# Interface mutations in a minibinder against an IS200-like transposase protein

The starting design is a 68-residue minibinder modelled with its first strand running alongside a strand of the target, a transposase IS200-like domain-containing protein from Gammaproteobacteria.

Target sequence: MSVCDNFNKGRHSCYSLHLHIVFVTKYRKKVFGDLHLQSLEATFRELCLGFDAELKEFNGEPDHVHLLISTSPNTPSVAKLVNSLKATSSRRIRREFNDVEGAFGKNVLWSRSYFAGTCGGAPLTVIRQYIEQQDRPH

Starting design: MSLEDAARRIDAIFEANGATRWMTFVFVDSETGAAEFFTQIQNKDISDKHKDEIYRMIQRVIDEYLNQ

The two are predicted to dock like this:
């Protein structure tokens, strides 16, 4: 049980925000296998802790990843969190896996844009299907 | 207002108006910070008229965020 859950029950239940974040590979290239996704999850989980946030769920496909992140009042802006997640994960996965580096040029993995969202009651599969139906760039 | 604050306000609007199935997504350019919002109420038990009222409340939050 988190300190947020215990401390804030008197006024509001919790200050945390649960964010769905989706990163898509550049050009939607299908490059991720099970070992890539395991490495990405470990990196994202580590980075979230450093931002006073928690990776609640991680799901990956060959061309995108979906993160459910619980943030806190101490978490820096979503933009700063996302920038760190993208930069560090790109650097580590390309360094660790030659097939990823070969599929992209240097310093490239993720699309420039990302999706962020909140939802209530909707299952993750509905959200994933919506995002997968978007034809996003490059 | 921060993107996080806007998201919390939008979530609160959904909850206060009886929406139990909804989503808000933002498509964000990581370099410029430009943002495009998409909201949807998926409840089958909420009339189109009531959904429009909820969307108008949400649009005011979005406009405040984008015009700051």
């Amino acid at each position: 049980m988190s300190v947020c859950d215990n401390f804030n029950k008197g006024r509001h239940s919790c200050y945390s925000l649960h964010l769905h974040i989706v990163f898509v590979t550049k050009y939607r290239k299908k490059v991720f296998g099970d070992l890539h996704l395991q490495s990405l999850e470990a990196t994202f989980r580590e980075l979230c802790l450093g931002f006073d946030a928690e990776l609640k769920e991680f799901n990956g496909e060959p061309d995108h990843v979906h993160l459910l992140i619980s943030t806190s009042p101490n978490t820096p802006s979503v933009a700063k969190l996302v920038n760190s997640l993208k930069a560090t994960s790109s650097r580590r996965i390309r360094r660790e896996f030659n097939d990823v580096e070969g599929a992209f040029g240097k310093n490239v993995l993720w699309s420039r844009s990302y999706f962020a969202g909140t939802c209530g009651g909707a299952p993750l599969t509905v959200i994933r299907q919506y995002i997968e139906q978007q034809d996003r760039p490059h | 207002m921060s993107l996080e604050d806007a998201a919390r306000r939008i979530d609160a609007i959904f909850e206060a108006n009886g929406a139990t199935r909804w989503m808000t997504f933002v498509f964000v350019d990581s370099e410029t910070g430009a943002a495009e919002f998409f909201t949807q109420i998926q409840n089958k038990d909420i009339s189109d008229k009531h959904k429009d009222e909820i969307y108008r409340m949400i649009q005011r939050v979005i406009d405040e965020y984008l015009n700051q």

Binder residues W22, T24, V26 and V28 form backbone hydrogen bonds with target G120, T118, A116 and Y114, respectively. At one end of this pairing, binder D29 and E31 form salt bridges with target R112, and the binder's first helix rests against target L17, S77, V78 and T118.

All structures and changes in binding are computed by a model that assesses predicted interfaces; none is measured. Each variant mutates the best binder so far, called the parent, and is compared with it.

1. S to R at position 30 replaces a loop serine that hydrogen-bonds to target K86 and the R112 backbone and touches Y114. The result is a large predicted loss, and the parent stays. The variant cannot be placed reliably, but arginine is plausibly too long for this site.

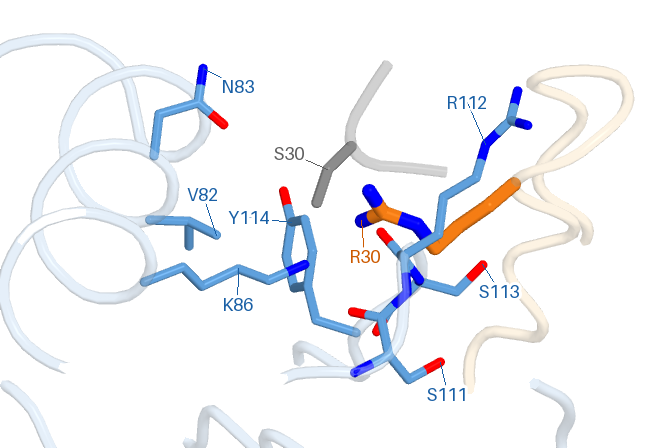
S to R at position 30, laid onto the parent's pose, with the old side chain gray, the new one orange and target residues including K86, R112 and Y114 blue. In every panel, a dashed line is a polar contact in that particular model; the discussion ignores those that don't recur across predictions.

2. V to N at position 28 alters a first-strand residue that meets target Y114 through both backbone and side chain. It is expected to hurt greatly and is dropped. The resulting pose is uncertain; asparagine probably suits both the strand and the aromatic neighbor less well than valine.

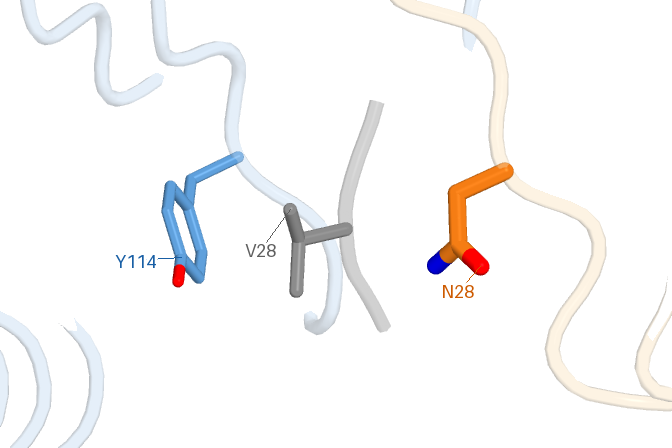
V to N at position 28, laid onto the parent's pose beside target Y114.

3. F to V at position 38 shrinks a second-strand residue that grazes target Y130. The variant scores below the parent and is set aside. No dependable pose emerges, and so light an original contact does not explain the loss.

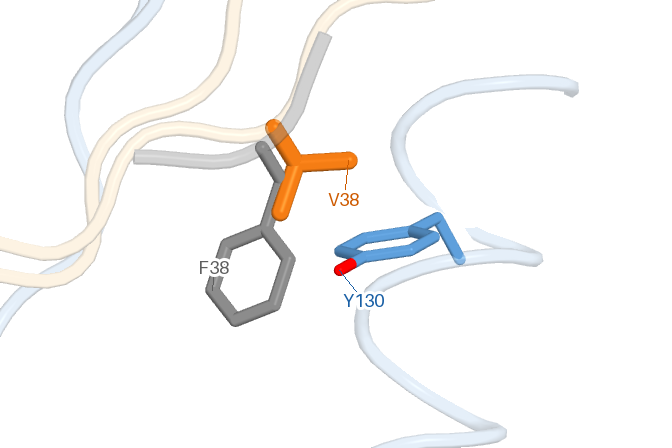
F to V at position 38, with target Y130.

4. V to N at position 26 changes the residue whose backbone pairs with target A116. This is predicted to be very damaging and is not kept. The placement is unresolved, though losing a branched, strand-favoring side chain may unsettle the middle of the pairing.

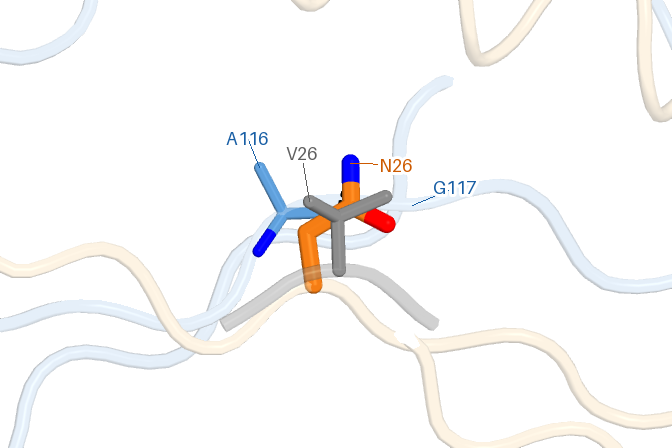
V to N at position 26, with target A116 and G117.

5. F to K at position 27 comes with Q to F at position 42. The strand phenylalanine lies against target S113, F115 and R136, while the loop glutamine only brushes target A122 and V126. The pair gives a large predicted gain and becomes the parent. Binder K27 retains target S113 and F115, and binder F42 settles against A122 and V126. Binder V26 also gains packing with target A116, while binder S30 loses it with Y114. Better coverage of a nonpolar patch may contribute, but neither mutation is tested alone.

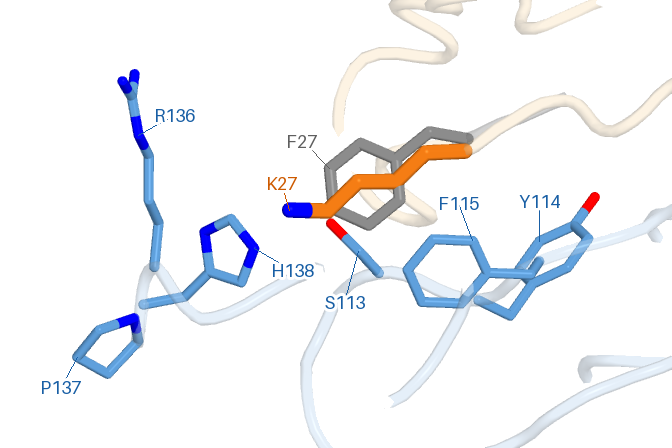
F to K at position 27, with target S113, F115 and R136.

6. S to F at position 30 removes the hydroxyl bonded to target K86 and the R112 backbone. The variant scores far below the parent, which is retained. The ring reaches target V82, N83 and Y114, but only the backbone-to-backbone bond with R112 survives. Together with variant 1, this suggests a need for a small polar side chain.

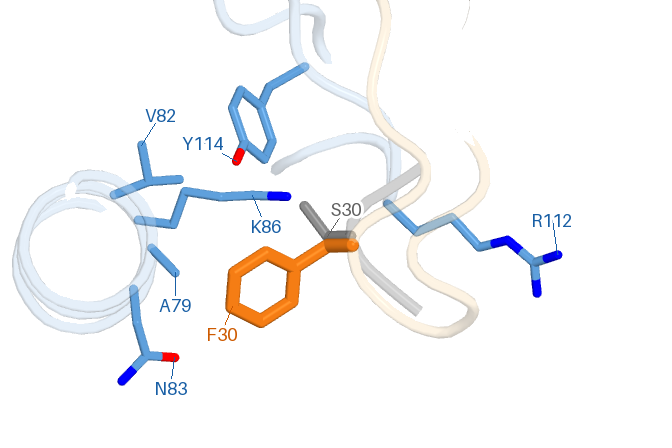
S to F at position 30, with target V82, N83, K86 and Y114.

7. K to I at position 27 replaces the lysine lying against target S113 and F115. It is expected to hurt, so lysine stays. Isoleucine touches only F115, and packing shifts around binder F25 and V26. A longer, flexible side chain may span this partly polar surface better.

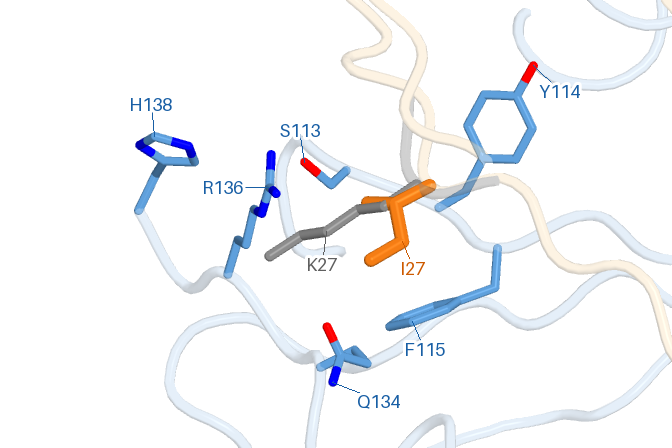
K to I at position 27, with target S113 and F115.

8. M to A at position 23 trims a first-strand side chain that contacts target C119, V126 and Y130. A predicted loss follows, leaving the parent unchanged. Alanine merely skims target T118 and C119, probably leaving hydrophobic surface on the target helix uncovered.

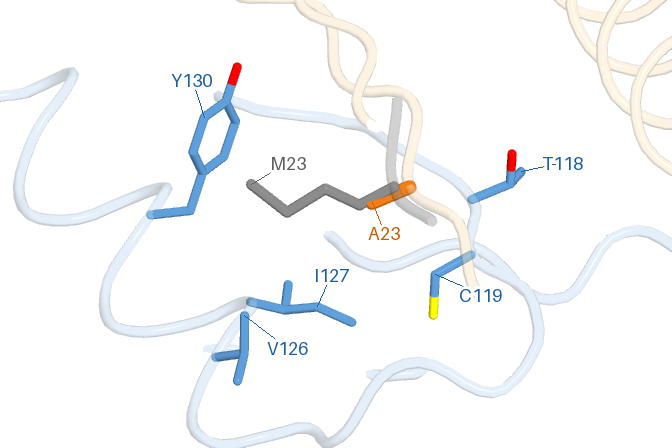
M to A at position 23, with target C119, V126 and Y130.

9. T to N at position 24 alters the backbone partner of target T118. It is predicted to be tolerated, with essentially no change, and is not adopted. The backbone bond persists. Binder F38 and Q40 gain contacts with target Q134 and Y130, perhaps offsetting packing lost by binder R8, D11 and M23.

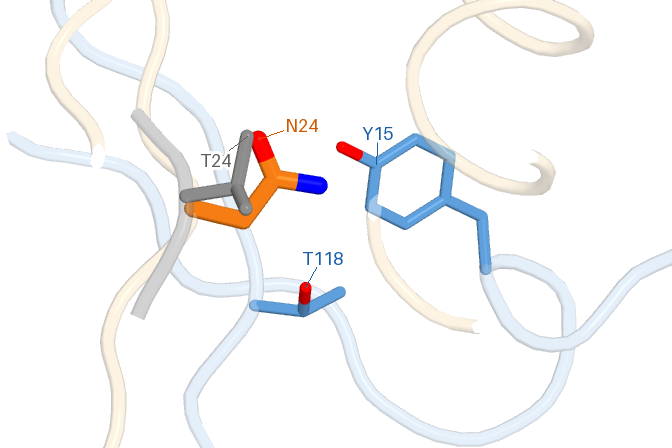
T to N at position 24, with target Y15 and T118.

10. L to Y at position 3 accompanies F to Y at position 25. The helix leucine touches target V78, and the strand phenylalanine sits among target H20, A116, G117, I127 and Y130. The combination is predicted to be very damaging and is discarded. Binder Y3 and Y25 hydrogen-bond to target Y114 and H20, respectively, while binder R8, D11 and M23 lose packing. The new bonds may not repay burying polar groups, though this variant cannot separate the two mutations.

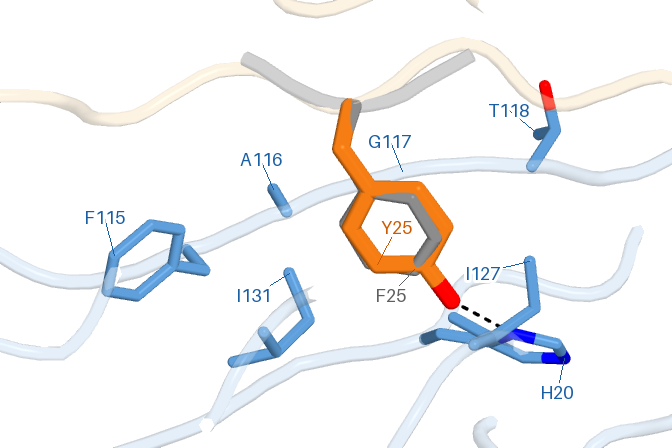
F to Y at position 25, with target H20, A116, G117 and I127.

11. R to Q at position 21 is paired with M to S at position 23. The loop arginine bonds to the backbone of target G121, and the methionine contacts target C119, V126 and Y130. The variant scores far below the parent and is dropped. Both replacements make only glancing contact, so lost reach is a likely cause, with the share of each unknown.

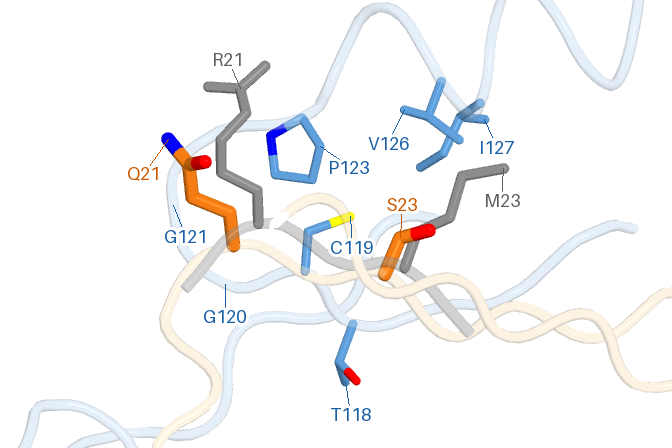
R to Q at position 21 and M to S at position 23, with target C119, G120, G121 and V126.

12. F to Y at position 25 is combined with E to W at position 31. The phenylalanine lies between target H20 and I127, and the loop glutamate forms a salt bridge with target R112. The predicted loss is large, and the parent stands. Binder Y25 bonds to target H20, while binder W31 touches R112 without the charge pairing. Either change could be responsible.

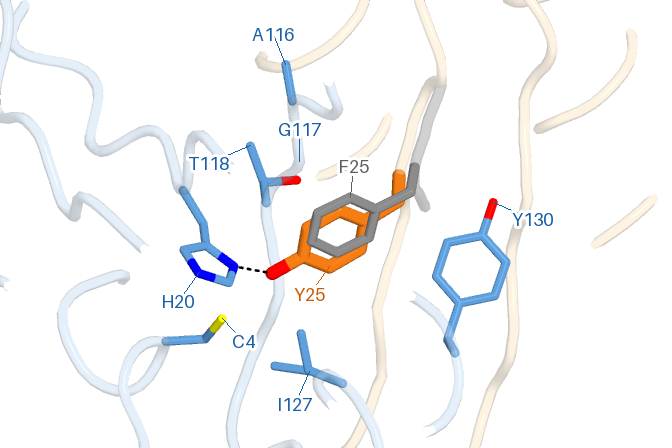
F to Y at position 25, with target H20, I127 and Y130.

13. F to Y at position 25, now alone, adds a hydroxyl to the ring contacting target H20, A116, G117, I127 and Y130. It is expected to hurt greatly and is rejected. Tyrosine bonds to target H20 and trades Y130 for I131. This largely nonpolar site probably accommodates the hydroxyl poorly. The mutation could account for variants 10 and 12 by itself, leaving the effects of their other mutations unknown.

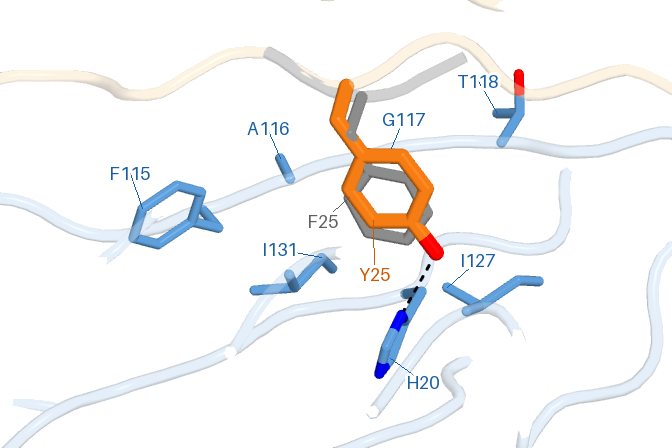
F to Y at position 25, with target H20, I127 and I131.

14. F to M at position 25 exchanges the same ring, seated between the target's strand and helix, for a flexible nonpolar chain. This is predicted to be advantageous and is carried forward. Methionine leaves target H20, adds F115 and keeps the other contacts, perhaps by conforming to the site more easily. Elsewhere, binder R21 gains packing with target G121, while binder M23 and V26 lose some.

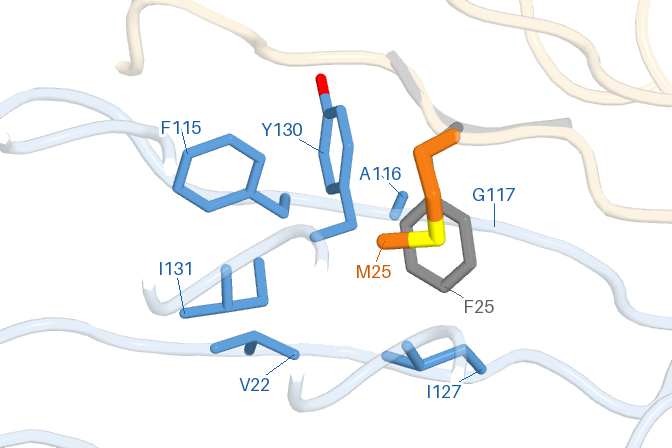
F to M at position 25, with target F115, I127 and Y130.

15. F to V at position 38 is made in the current parent, where the ring rests against target Y130. The variant scores far below that parent, so phenylalanine remains. Valine still reaches Y130, but binder M25 loses target I127. The larger ring may support neighboring packing, which would also fit variant 3.

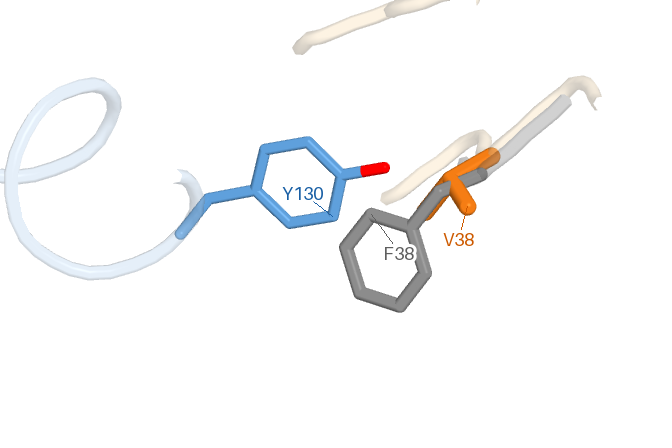
F to V at position 38, beside target Y130.

16. W to H at position 22 changes a first-strand residue that covers target T118, C119 and G120. The outcome is a predicted loss, and the mutation is not kept. Histidine preserves the backbone bond to G120 but misses T118, probably because its ring is smaller.

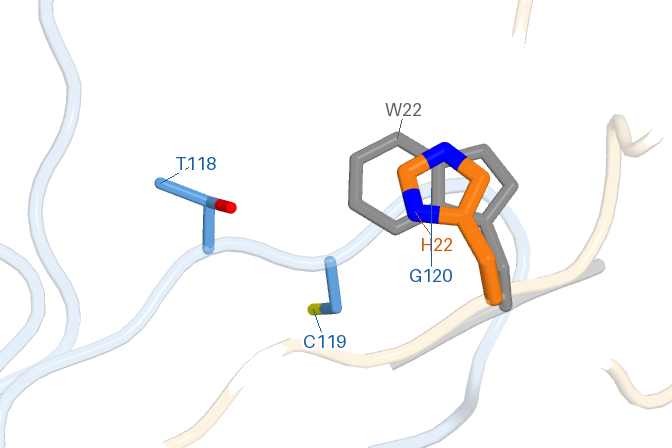
W to H at position 22, with target T118, C119 and G120.

17. W to Y at position 22 offers another aromatic replacement for the tryptophan over target T118 to G120. It is predicted to be very damaging, and tryptophan stays. Tyrosine also misses T118, suggesting that the broad double ring matters. Binder R21 loses packing with target G121 and binder M23 regains C119, but the contacts do not clearly explain why tyrosine fares worse than histidine.

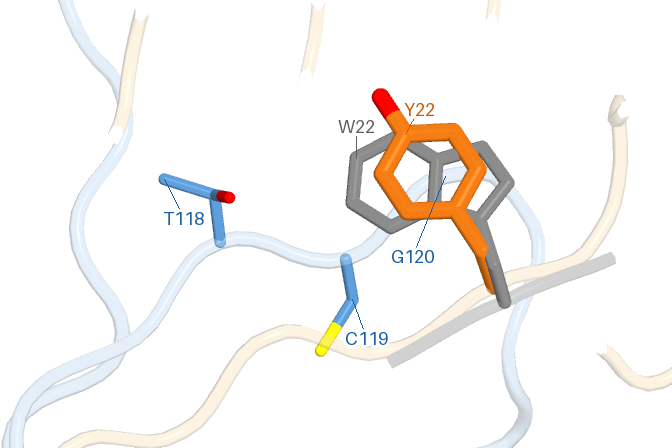
W to Y at position 22, with target T118, C119 and G120.

18. A to L at position 7 enlarges a first-helix residue with no consistent target contact. The variant scores above the parent and replaces it. Leucine reaches target T118, plausibly filling a gap between the binder helix and the target strand, although binder M25 loses contact with target A116 and G117.

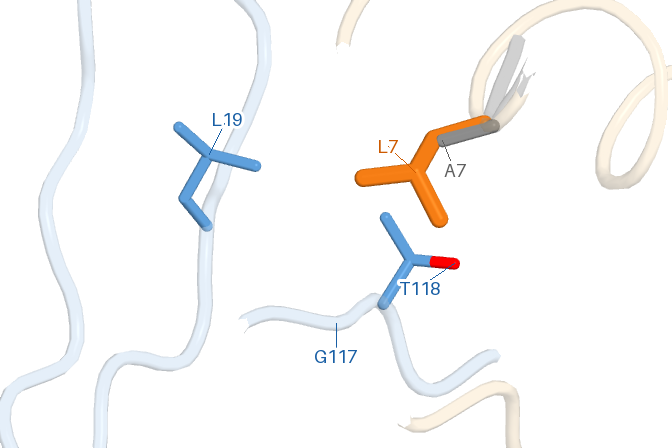
A to L at position 7, with target L19, G117 and T118.

The best design is variant 18, which carries A to L at position 7, F to M at position 25, F to K at position 27 and Q to F at position 42. It shows a large predicted gain over the start, and its interface is modelled with confidence.

Final design: MSLEDALRRIDAIFEANGATRWMTMVKVDSETGAAEFFTQIFNKDISDKHKDEIYRMIQRVIDEYLNQ

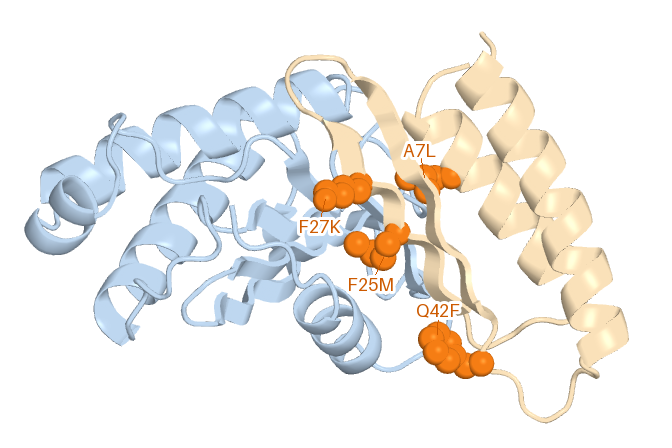
The final complex, with the target pale blue, the binder pale orange and side chains that differ from the start as orange spheres.

For this target, the predictions favor a binder strand paired along target Y114 to G120, with valine rather than asparagine at binder positions 26 and 28; position 24 accepts threonine or asparagine. They favor substantial nonpolar side chains facing target V126, I127 and Y130, supplied here by binder M23, M25, F38 and F42, although F42 is only assessed together with K27. Tryptophan at binder position 22, leucine at 7 and lysine rather than isoleucine at 27 are also preferred.

Near target K86 and R112, the favored design keeps a small hydrogen-bonding serine at binder position 30, flanked by acidic residues whose separate contributions are untested. The predictions argue against bulk at binder position 30, smaller side chains at 22, 23 or 38, and tyrosine at 25, even though it adds a hydrogen bond.